Client: The target is a bacterial excinuclease ABC C subunit domain protein: MYYTYVLESLASGRHYFGHTQNLEERLTRHNSGKVRSTKAFRPWRLIYYEEFATRSEAFQREQFFKTIEGRQWLKGRGIL

The starting antibody Fv is: VH: QITLKESGPTLVKPTQTLTLTCTVSGFSLTKYDIHWIRQPPGKALEWLGVINTLGGANYNAAFMSRLTITKDNSKNQVVLTMNNMDPVDTATYYCARYKVRKLYFDYWGQGTLVTVSS VL: DIQMTQSPSSLSASVGDRVTITCKASQDIYNSLAWYQQKPGKAPKLLIYDASKRYTGVPDRFSGSGYGTDFTFTISSLQPEDIATYFCQQYLSILTTFGQGTKLEIK

Structure prediction before any mutation:
């Protein structure tokens, strides 16, 4: 199983979008400072995710969340 | 007025399938995720899983082989199905709504006790 | 899994006493902790979120503190209606876990 996920920074309220096969392991990597793009805004909370059968589906969903339309979709659901 | 109410059988025999229904009022299932949580007698609450606004479900790994959560937005119902019940599954089962983005639960159903015994 | 260890498992106190209950997380959860009150046969009620913030309508005698792994819930002056089980919840992620609870009784 593959996951597309949304993080929220507890320090800044910023959001991060990614995909992974292991949500808990990936969240730990973000919070331990092992991900360059997210270490400055630690700590992070995992606030939303979606499950997919393939990596390609999870990647495409992540790319959608990064668009203006995707962020509007997330806001419309109360996730952002 | 926001409410959630669990309904279904209170007694199930070992190996049988449990089906519980959570009926919600005062909010839309298209805007809120619904979680299932259980509490064995005298033990901690255990998170079972969630169904999101789009109908996707995620499960606690300990239960995912025998647990299914589905919903019908038009009927305001979320359904928990748990296969192959065992006496250790005796618990009070709750459905709950969490505060959006906050991940703590602001509204719970009153719960329904399900006893699994011969 | 992030395990939550709560203590004590039960306690008795007198009306007017200060009561303290603790939760320990098996790893850093920062401030992602809530406290609930559950009376017998009733659904849990949220009291404290984000470790220290009182939920709407919760009396001032209830408070929480902590950050990281060690968290404290306090009732500053115990009232008769505070008889309940109290438990914590971590929500660093949507994959949440709970403490086993503390049963509070009045002497």
């Amino acid at each position: 199983m593959y996951y597309t996920y949304v993080l929220e920074s507890l320090a800044s309220g910023r959001h991060y979008f990614g995909h992974t096969q292991n949500l808990e392991e990936r969240l730990t990597r973000h919070n331990s400072g092992k991900v360059r793009s997210t270490k400055a805004f630690r700590p992070w909370r995992l606030i939303y995710y979606e499950e997919f059968a393939t990596r390609s589906e999870a990647f495409q969903r992540e790319q959608f969340f990064k668009t203006i339309e995707g962020r509007q979709w997330l806001k419309g659901r109360g996730i952002l | 007025q926001i409410t959630l109410k669990e309904s279904g059988p209170t007694l199930v025999k070992p190996t049988q399938t449990l089906t519980l229904t959570c009926t919600v009022s005062g909010f839309s299932l298209t805007k809120y995720d619904i979680h299932w949580i259980r509490q064995p007698p005298g033990k901690a609450l255990e998170w079972l899983g969630v169904i999101n606004t789009l109908g996707g479900a995620n499960y606690n790994a300990a239960f995912m082989s025998r647990l299914t959560i589905t919903k019908d937005n038009s009927k305001n119902q979320v359904v928990l199905t748990m296969n192959n019940m065992d006496p250790v599954d005796t618990a009070t089962y709750y459905c709950a709504r969490y505060k959006v983005r906050k991940l703590y639960f602001d509204y719970w159903g009153q719960g329904t006790l399900v006893t699994v015994s011969s | 899994d992030i395990q939550m260890t709560q203590s004590p498992s039960s306690l008795s106190a007198s009306v007017g006493d200060r009561v303290t209950i603790t939760c320990k997380a098996s790893q850093d959860i920062y401030n992602s902790l809530a406290w609930y009150q559950q009376k017998p046969g009733k659904a849990p009620k949220l009291l404290i979120y984000d470790a220290s913030k009182r939920y709407t309508g919760v009396p001032d005698r209830f408070s929480g503190s902590g950050y990281g792994t060690d968290f404290t819930f306090t009732i500053s002056s115990l009232q008769p209606e505070d008889i309940a089980t109290y438990f914590c919840q971590q929500y660093l992620s949507i994959l949440t876990t709970f403490g086993q609870g503390t049963k509070l009784e009045i002497k």

Where do they meet?

Consultant: The site spans the target's Trp44 to Tyr49 strand and helices bearing Leu27 and Trp73. Structures and binding effects here are computed, not measured. Numbering is sequential within each chain; binder residues carry VH or VL, and unprefixed residues are the target's.

Client: What does the first round, VH L54K + VL Y30R, do?

Consultant: The modelled interaction gets much weaker, with no reliable placement. VH Leu54 originally rests on Trp73 and VL Tyr30 on Pro43. Charges may suit those rings poorly, though neither mutation is isolated.

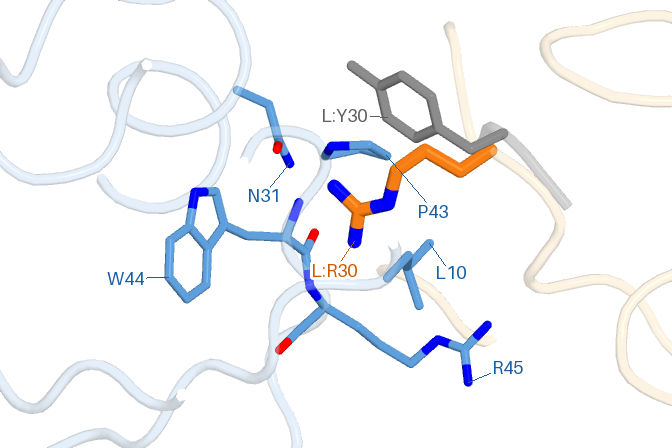
VL Y30R overlaid on the earlier pose near Pro43, with the old side chain gray, the new orange and target residues blue. Each close-up shows one of several predicted models, with close polar atoms joined by dashes; the text follows the consensus of the predictions, so the two can differ.

Client: And VL S93I?

Consultant: It weakens the modelled interaction. VL Ile93 trades Leu46 for Glu24 and Leu27, while VL Leu95 loses Glu24, suggesting that the branched side chain crowds its loop.

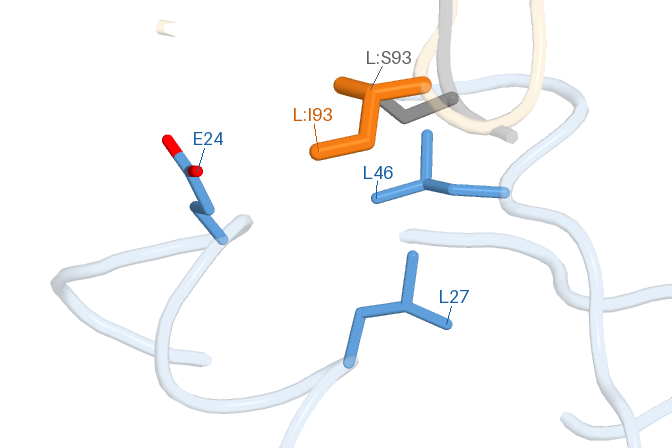
VL S93I beside Glu24, Leu27 and Leu46.

Client: What about VH L54F?

Consultant: Predicted binding is about unchanged. The ring keeps Trp73 and adds Tyr48 and Arg77, but VH Asn58 loses hydrogen bonds to Tyr49 and Glu51, perhaps offsetting the gain.

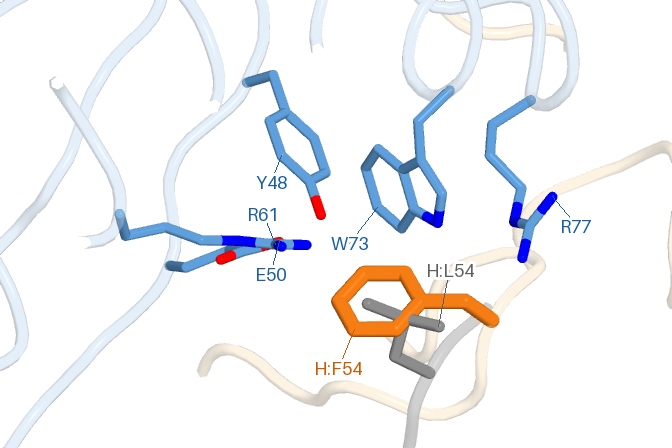
VH L54F among Tyr48, Trp73 and Arg77.

Client: How does VH V100I + VL Y91H fare?

Consultant: The modelled interaction gets stronger, making this the running best. VH Ile100 moves from Gly78 to hydrophobic Ile79, and VL His91 hydrogen-bonds to Arg45 where tyrosine only packs. Either could outweigh the hydrogen bonds lost by VH Asn58 and VL Asn31.

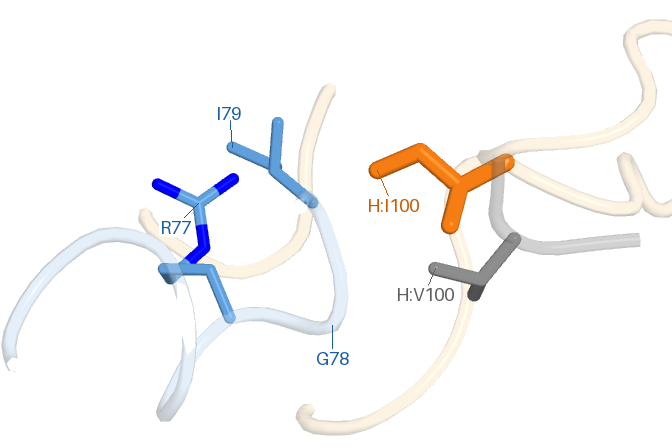
VH V100I near Gly78 and Ile79.

Client: On that background, VL L92Q?

Consultant: A much weaker modelled interaction results, without a dependable pose. VL Leu92 lies against Leu27 and bonds backbone to backbone with Leu46; polar glutamine probably undermines the packing that supports this pairing.

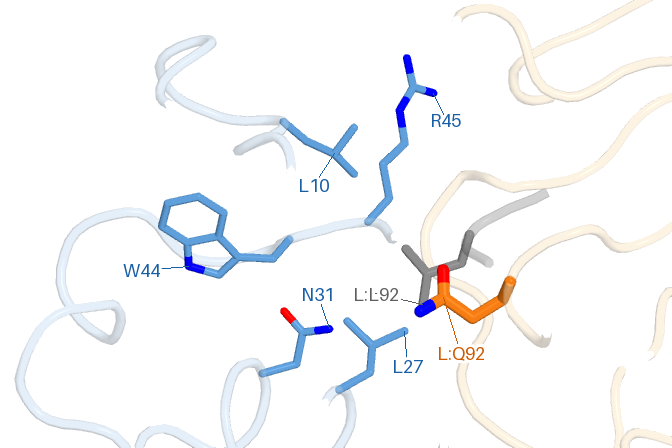
VL L92Q near Leu27, Trp44 and Arg45.

Client: What happens with VH N52F + VH T53R?

Consultant: The pair strengthens the modelled interaction and joins the running best. The old residues only graze the target, whereas VH Phe52 meets hydrophobic Tyr48 and Ile79, and VH Arg53 hydrogen-bonds to Gly78's backbone. The pose also shifts, bonding VH Asn58 to Tyr49's backbone and breaking the salt bridge between VL Asp50 and Arg45, so credit cannot be apportioned.

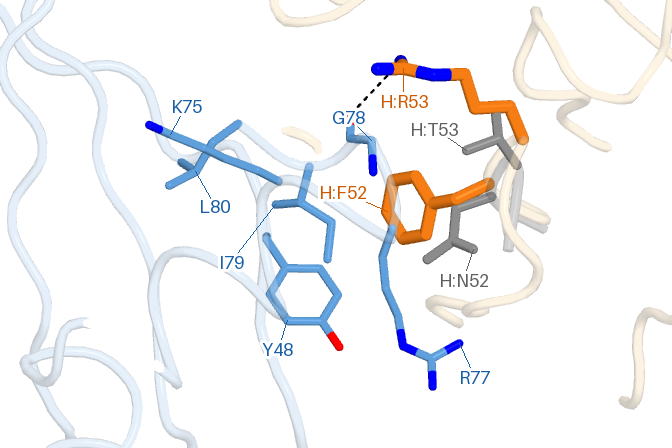
VH N52F + VH T53R near Tyr48, Gly78 and Ile79, with the old binder overlaid on the new pose.

Client: And VH N58V?

Consultant: The modelled interaction gets weaker. Valine still touches Tyr48 and Tyr49, but lacks the amide that bonds to Tyr49's backbone, the likely cost.

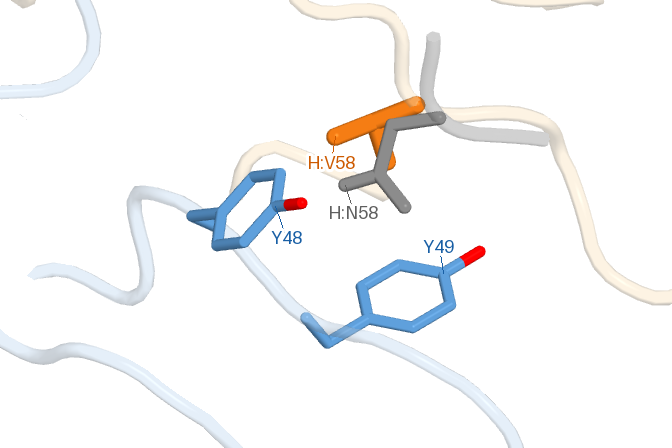
VH N58V beside Tyr48 and Tyr49.

Client: What of VL I94N + VL L95F?

Consultant: Predicted binding weakens sharply, and no trustworthy pose emerges. VL Ile94 normally covers Leu46, Ile47 and Tyr49, and VL Leu95 touches Leu23 and Tyr49. Polarity, extra bulk or both may disturb this hydrophobic patch.

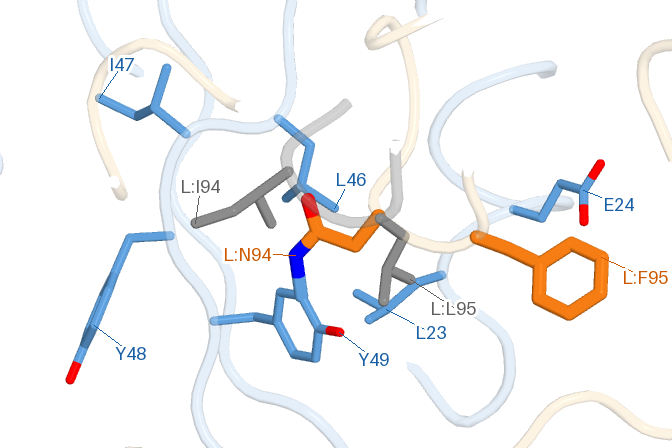
VL I94N + VL L95F near Leu23, Leu46 and Tyr49.

Client: How about VH L54A + VH R101L?

Consultant: The modelled interaction becomes far weaker. VH Arg101's salt bridge to Glu8, backbone bond to Leu80 and packing on Ile47 all vanish, plausibly a major cost. However, VH Ala54 also gives up Gly76, and VH Arg53 leaves Gly78.

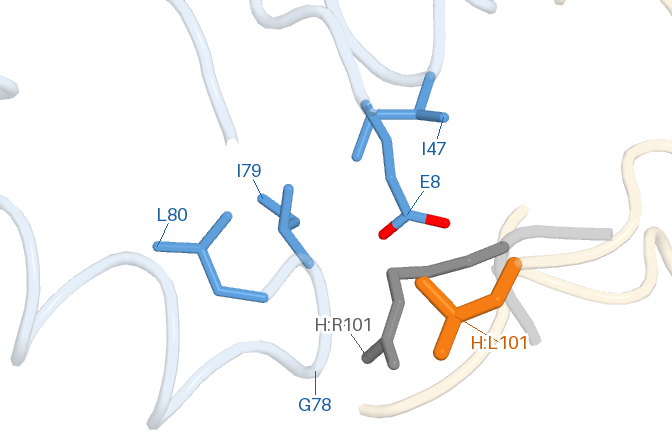
VH R101L near Glu8, Ile47 and Leu80.

Client: What does VH G56D do?

Consultant: The modelled interaction holds roughly steady, so the running best stands. Where glycine skims Arg77, aspartate forms a salt bridge, but it also approaches negative Glu50. Attraction and repulsion may cancel.

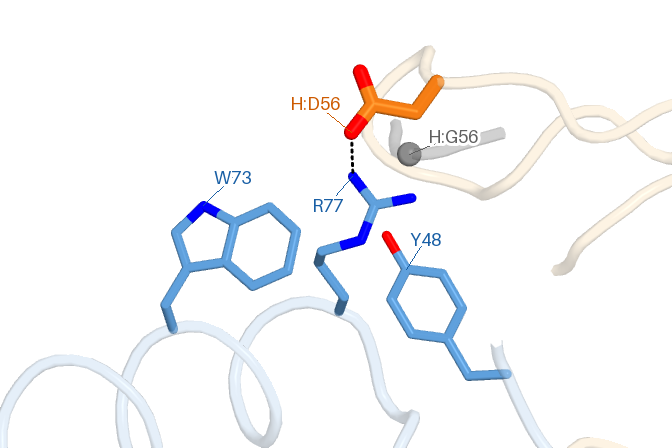
VH G56D near Tyr48, Trp73 and Arg77.

Client: And a round with VL N31L + VL L92W?

Consultant: That greatly weakens the modelled interaction. VL Leu31 turns a faint Leu10 contact into packing, while VL Trp92 abandons Leu27 and the Leu46 backbone bond for Asn31, Trp44 and Arg45. The pose differs, perhaps because the indole cannot fit leucine's space.

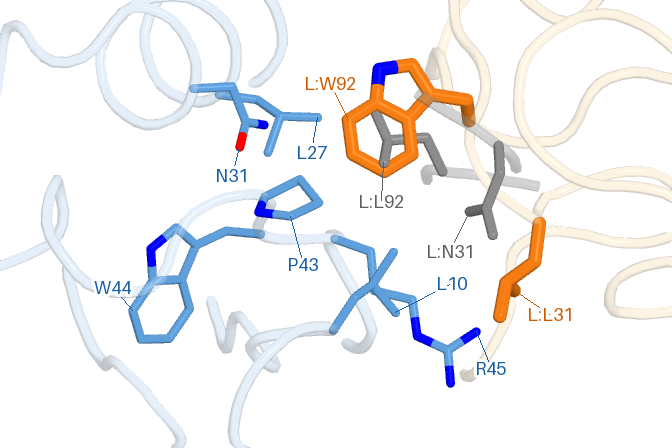
VL N31L + VL L92W near Leu10, Leu27 and Trp44.

Client: What about VH G56D + VL L95F?

Consultant: Predicted binding gets weaker. VH Asp56 finds no lasting partner here. VL Phe95 adds Leu46 to Leu23 and Tyr49, but VH Phe52 loses Ile79 and VH Arg53 swaps Gly78 for Arg77. Since the aspartate alone is neutral, suspicion falls on the phenylalanine or the combination.

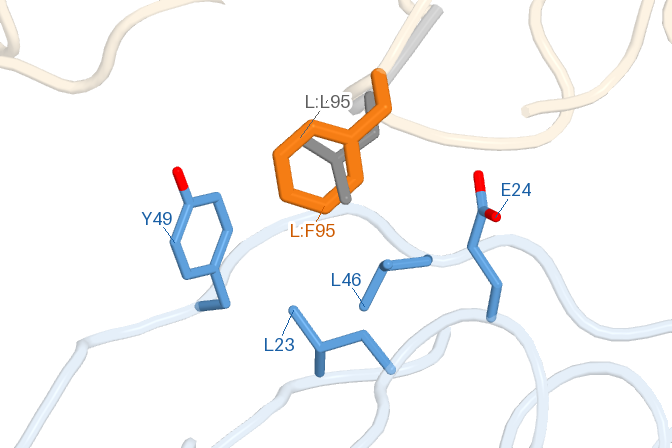
VL L95F near Leu23, Leu46 and Tyr49.

Client: How does VH L54W fare?

Consultant: The modelled interaction gets much stronger, giving a new running best. Leucine reaches Gly76 and Arg77; tryptophan spans Tyr48, Trp73, Arg77 and Ile79. VL Asp50 also regains Arg45, although VH Arg53 loses Gly78. The broad indole probably fills this largely hydrophobic patch better than the earlier phenylalanine, though their backgrounds differ.

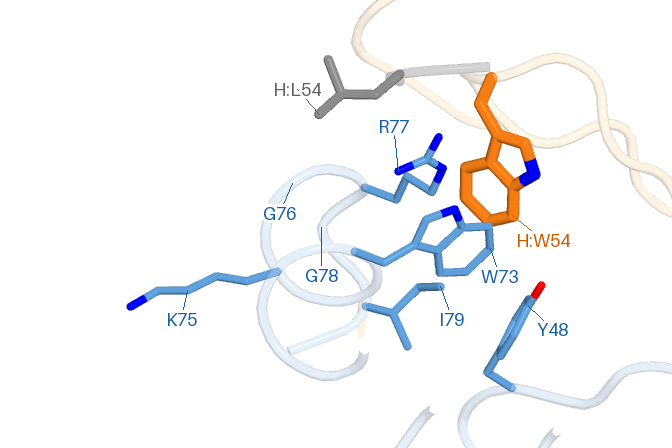
VH L54W among Tyr48, Trp73, Arg77 and Ile79.

Client: From there, VL H91D + VL S93W?

Consultant: Predicted binding is far weaker, with no credible placement. VL His91 now only brushes Arg45, as VL Ser93 does Leu27 and Leu46, so lost contacts explain little. Tryptophan may crowd the loop, or aspartate may bury a charge.

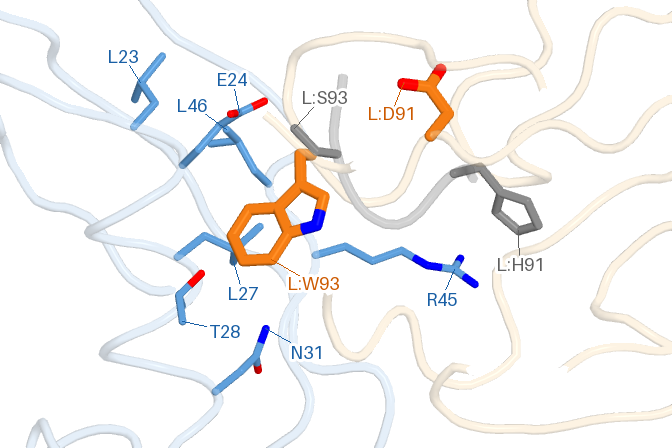
VL H91D + VL S93W overlaid on the earlier pose near Leu27, Arg45 and Leu46.

Client: And VH W54I + VL H91D?

Consultant: The modelled interaction weakens greatly, leaving the pose uncertain. Isoleucine presumably cannot span the patch from Tyr48 to Trp73, but VL Asp91, shared with the previous round, could also be responsible.

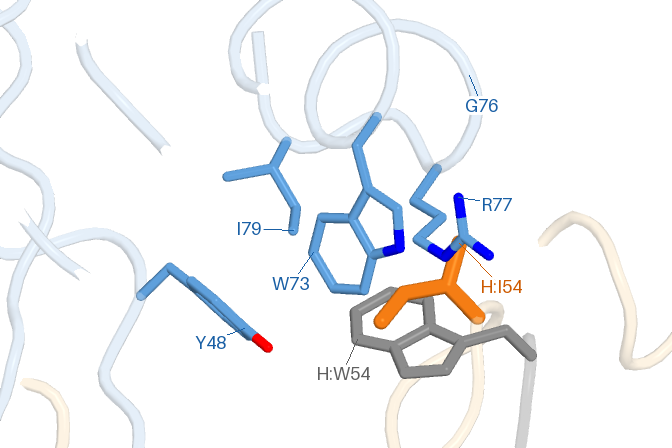
VH W54I overlaid on the earlier pose near Tyr48 and Trp73.

Client: What comes of VH R53K + VL L95F?

Consultant: A much weaker modelled interaction. VH Lys53 keeps Arg77 and bonds to its backbone, VL Phe95 exchanges Glu24 for Leu46, and VH Asn58 loses its Tyr49 backbone bond. These modest changes do not fully explain the drop.

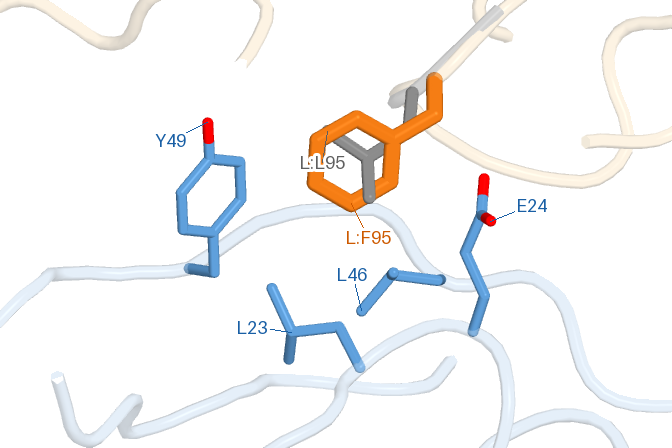
VL L95F beside Glu24, Leu46 and Tyr49.

Client: And VH I100T + VL Y30Q?

Consultant: Predicted binding becomes much weaker. VL Tyr30 lies against Asn31 and Pro43 and bonds to Asn31's backbone, whereas glutamine scarcely reaches Pro43. VH Thr100 loses a marginal Gly78 contact, and the pose shifts. The missing ring seems the likelier cause, but is not isolated.

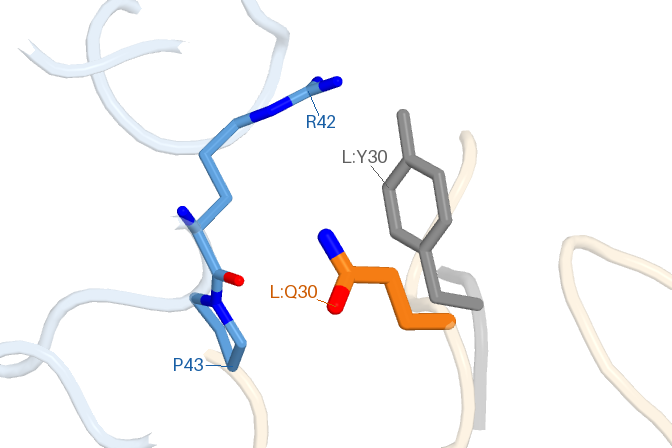
VL Y30Q near Arg42 and Pro43, with the old binder overlaid on the new pose.

Client: Which design is best overall?

Consultant: The one carrying VH N52F + VH T53R + VH L54W + VH V100I + VL Y91H. Its modelled interaction is much stronger than the starting design's, and its interface is confidently predicted: VH: QITLKESGPTLVKPTQTLTLTCTVSGFSLTKYDIHWIRQPPGKALEWLGVIFRWGGANYNAAFMSRLTITKDNSKNQVVLTMNNMDPVDTATYYCARYKIRKLYFDYWGQGTLVTVSS VL: DIQMTQSPSSLSASVGDRVTITCKASQDIYNSLAWYQQKPGKAPKLLIYDASKRYTGVPDRFSGSGYGTDFTFTISSLQPEDIATYFCQQHLSILTTFGQGTKLEIK

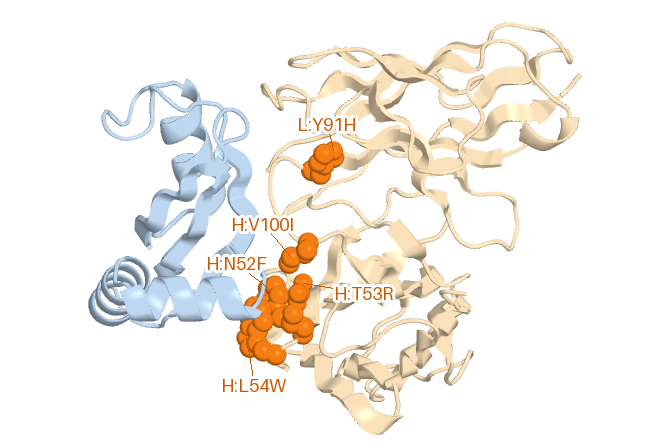
The final complex, with the target pale blue, the binder pale orange and mutated side chains as orange spheres.

Client: So what does this target want?

Consultant: The predictions favor a broad aromatic at VH 54 against Tyr48, Trp73, Arg77 and Ile79, the clearest single gain. VH Phe52 and VH Arg53 are supported only as a pair, as are VH Ile100 and VL His91. Along the strand, the models prefer aliphatic VL Leu92, VL Ile94 and VL Leu95, preserving backbone bonds to Leu46, with a small residue at VL 93.

They also favor keeping VH Asn58's amide for Tyr49, VH Arg101's charge for Glu8 and VL Tyr30's ring for Pro43, though the last two rest on paired mutations. They argue against polarity or extra bulk from VL 92 to VL 95, and against combinations containing VL Asp91.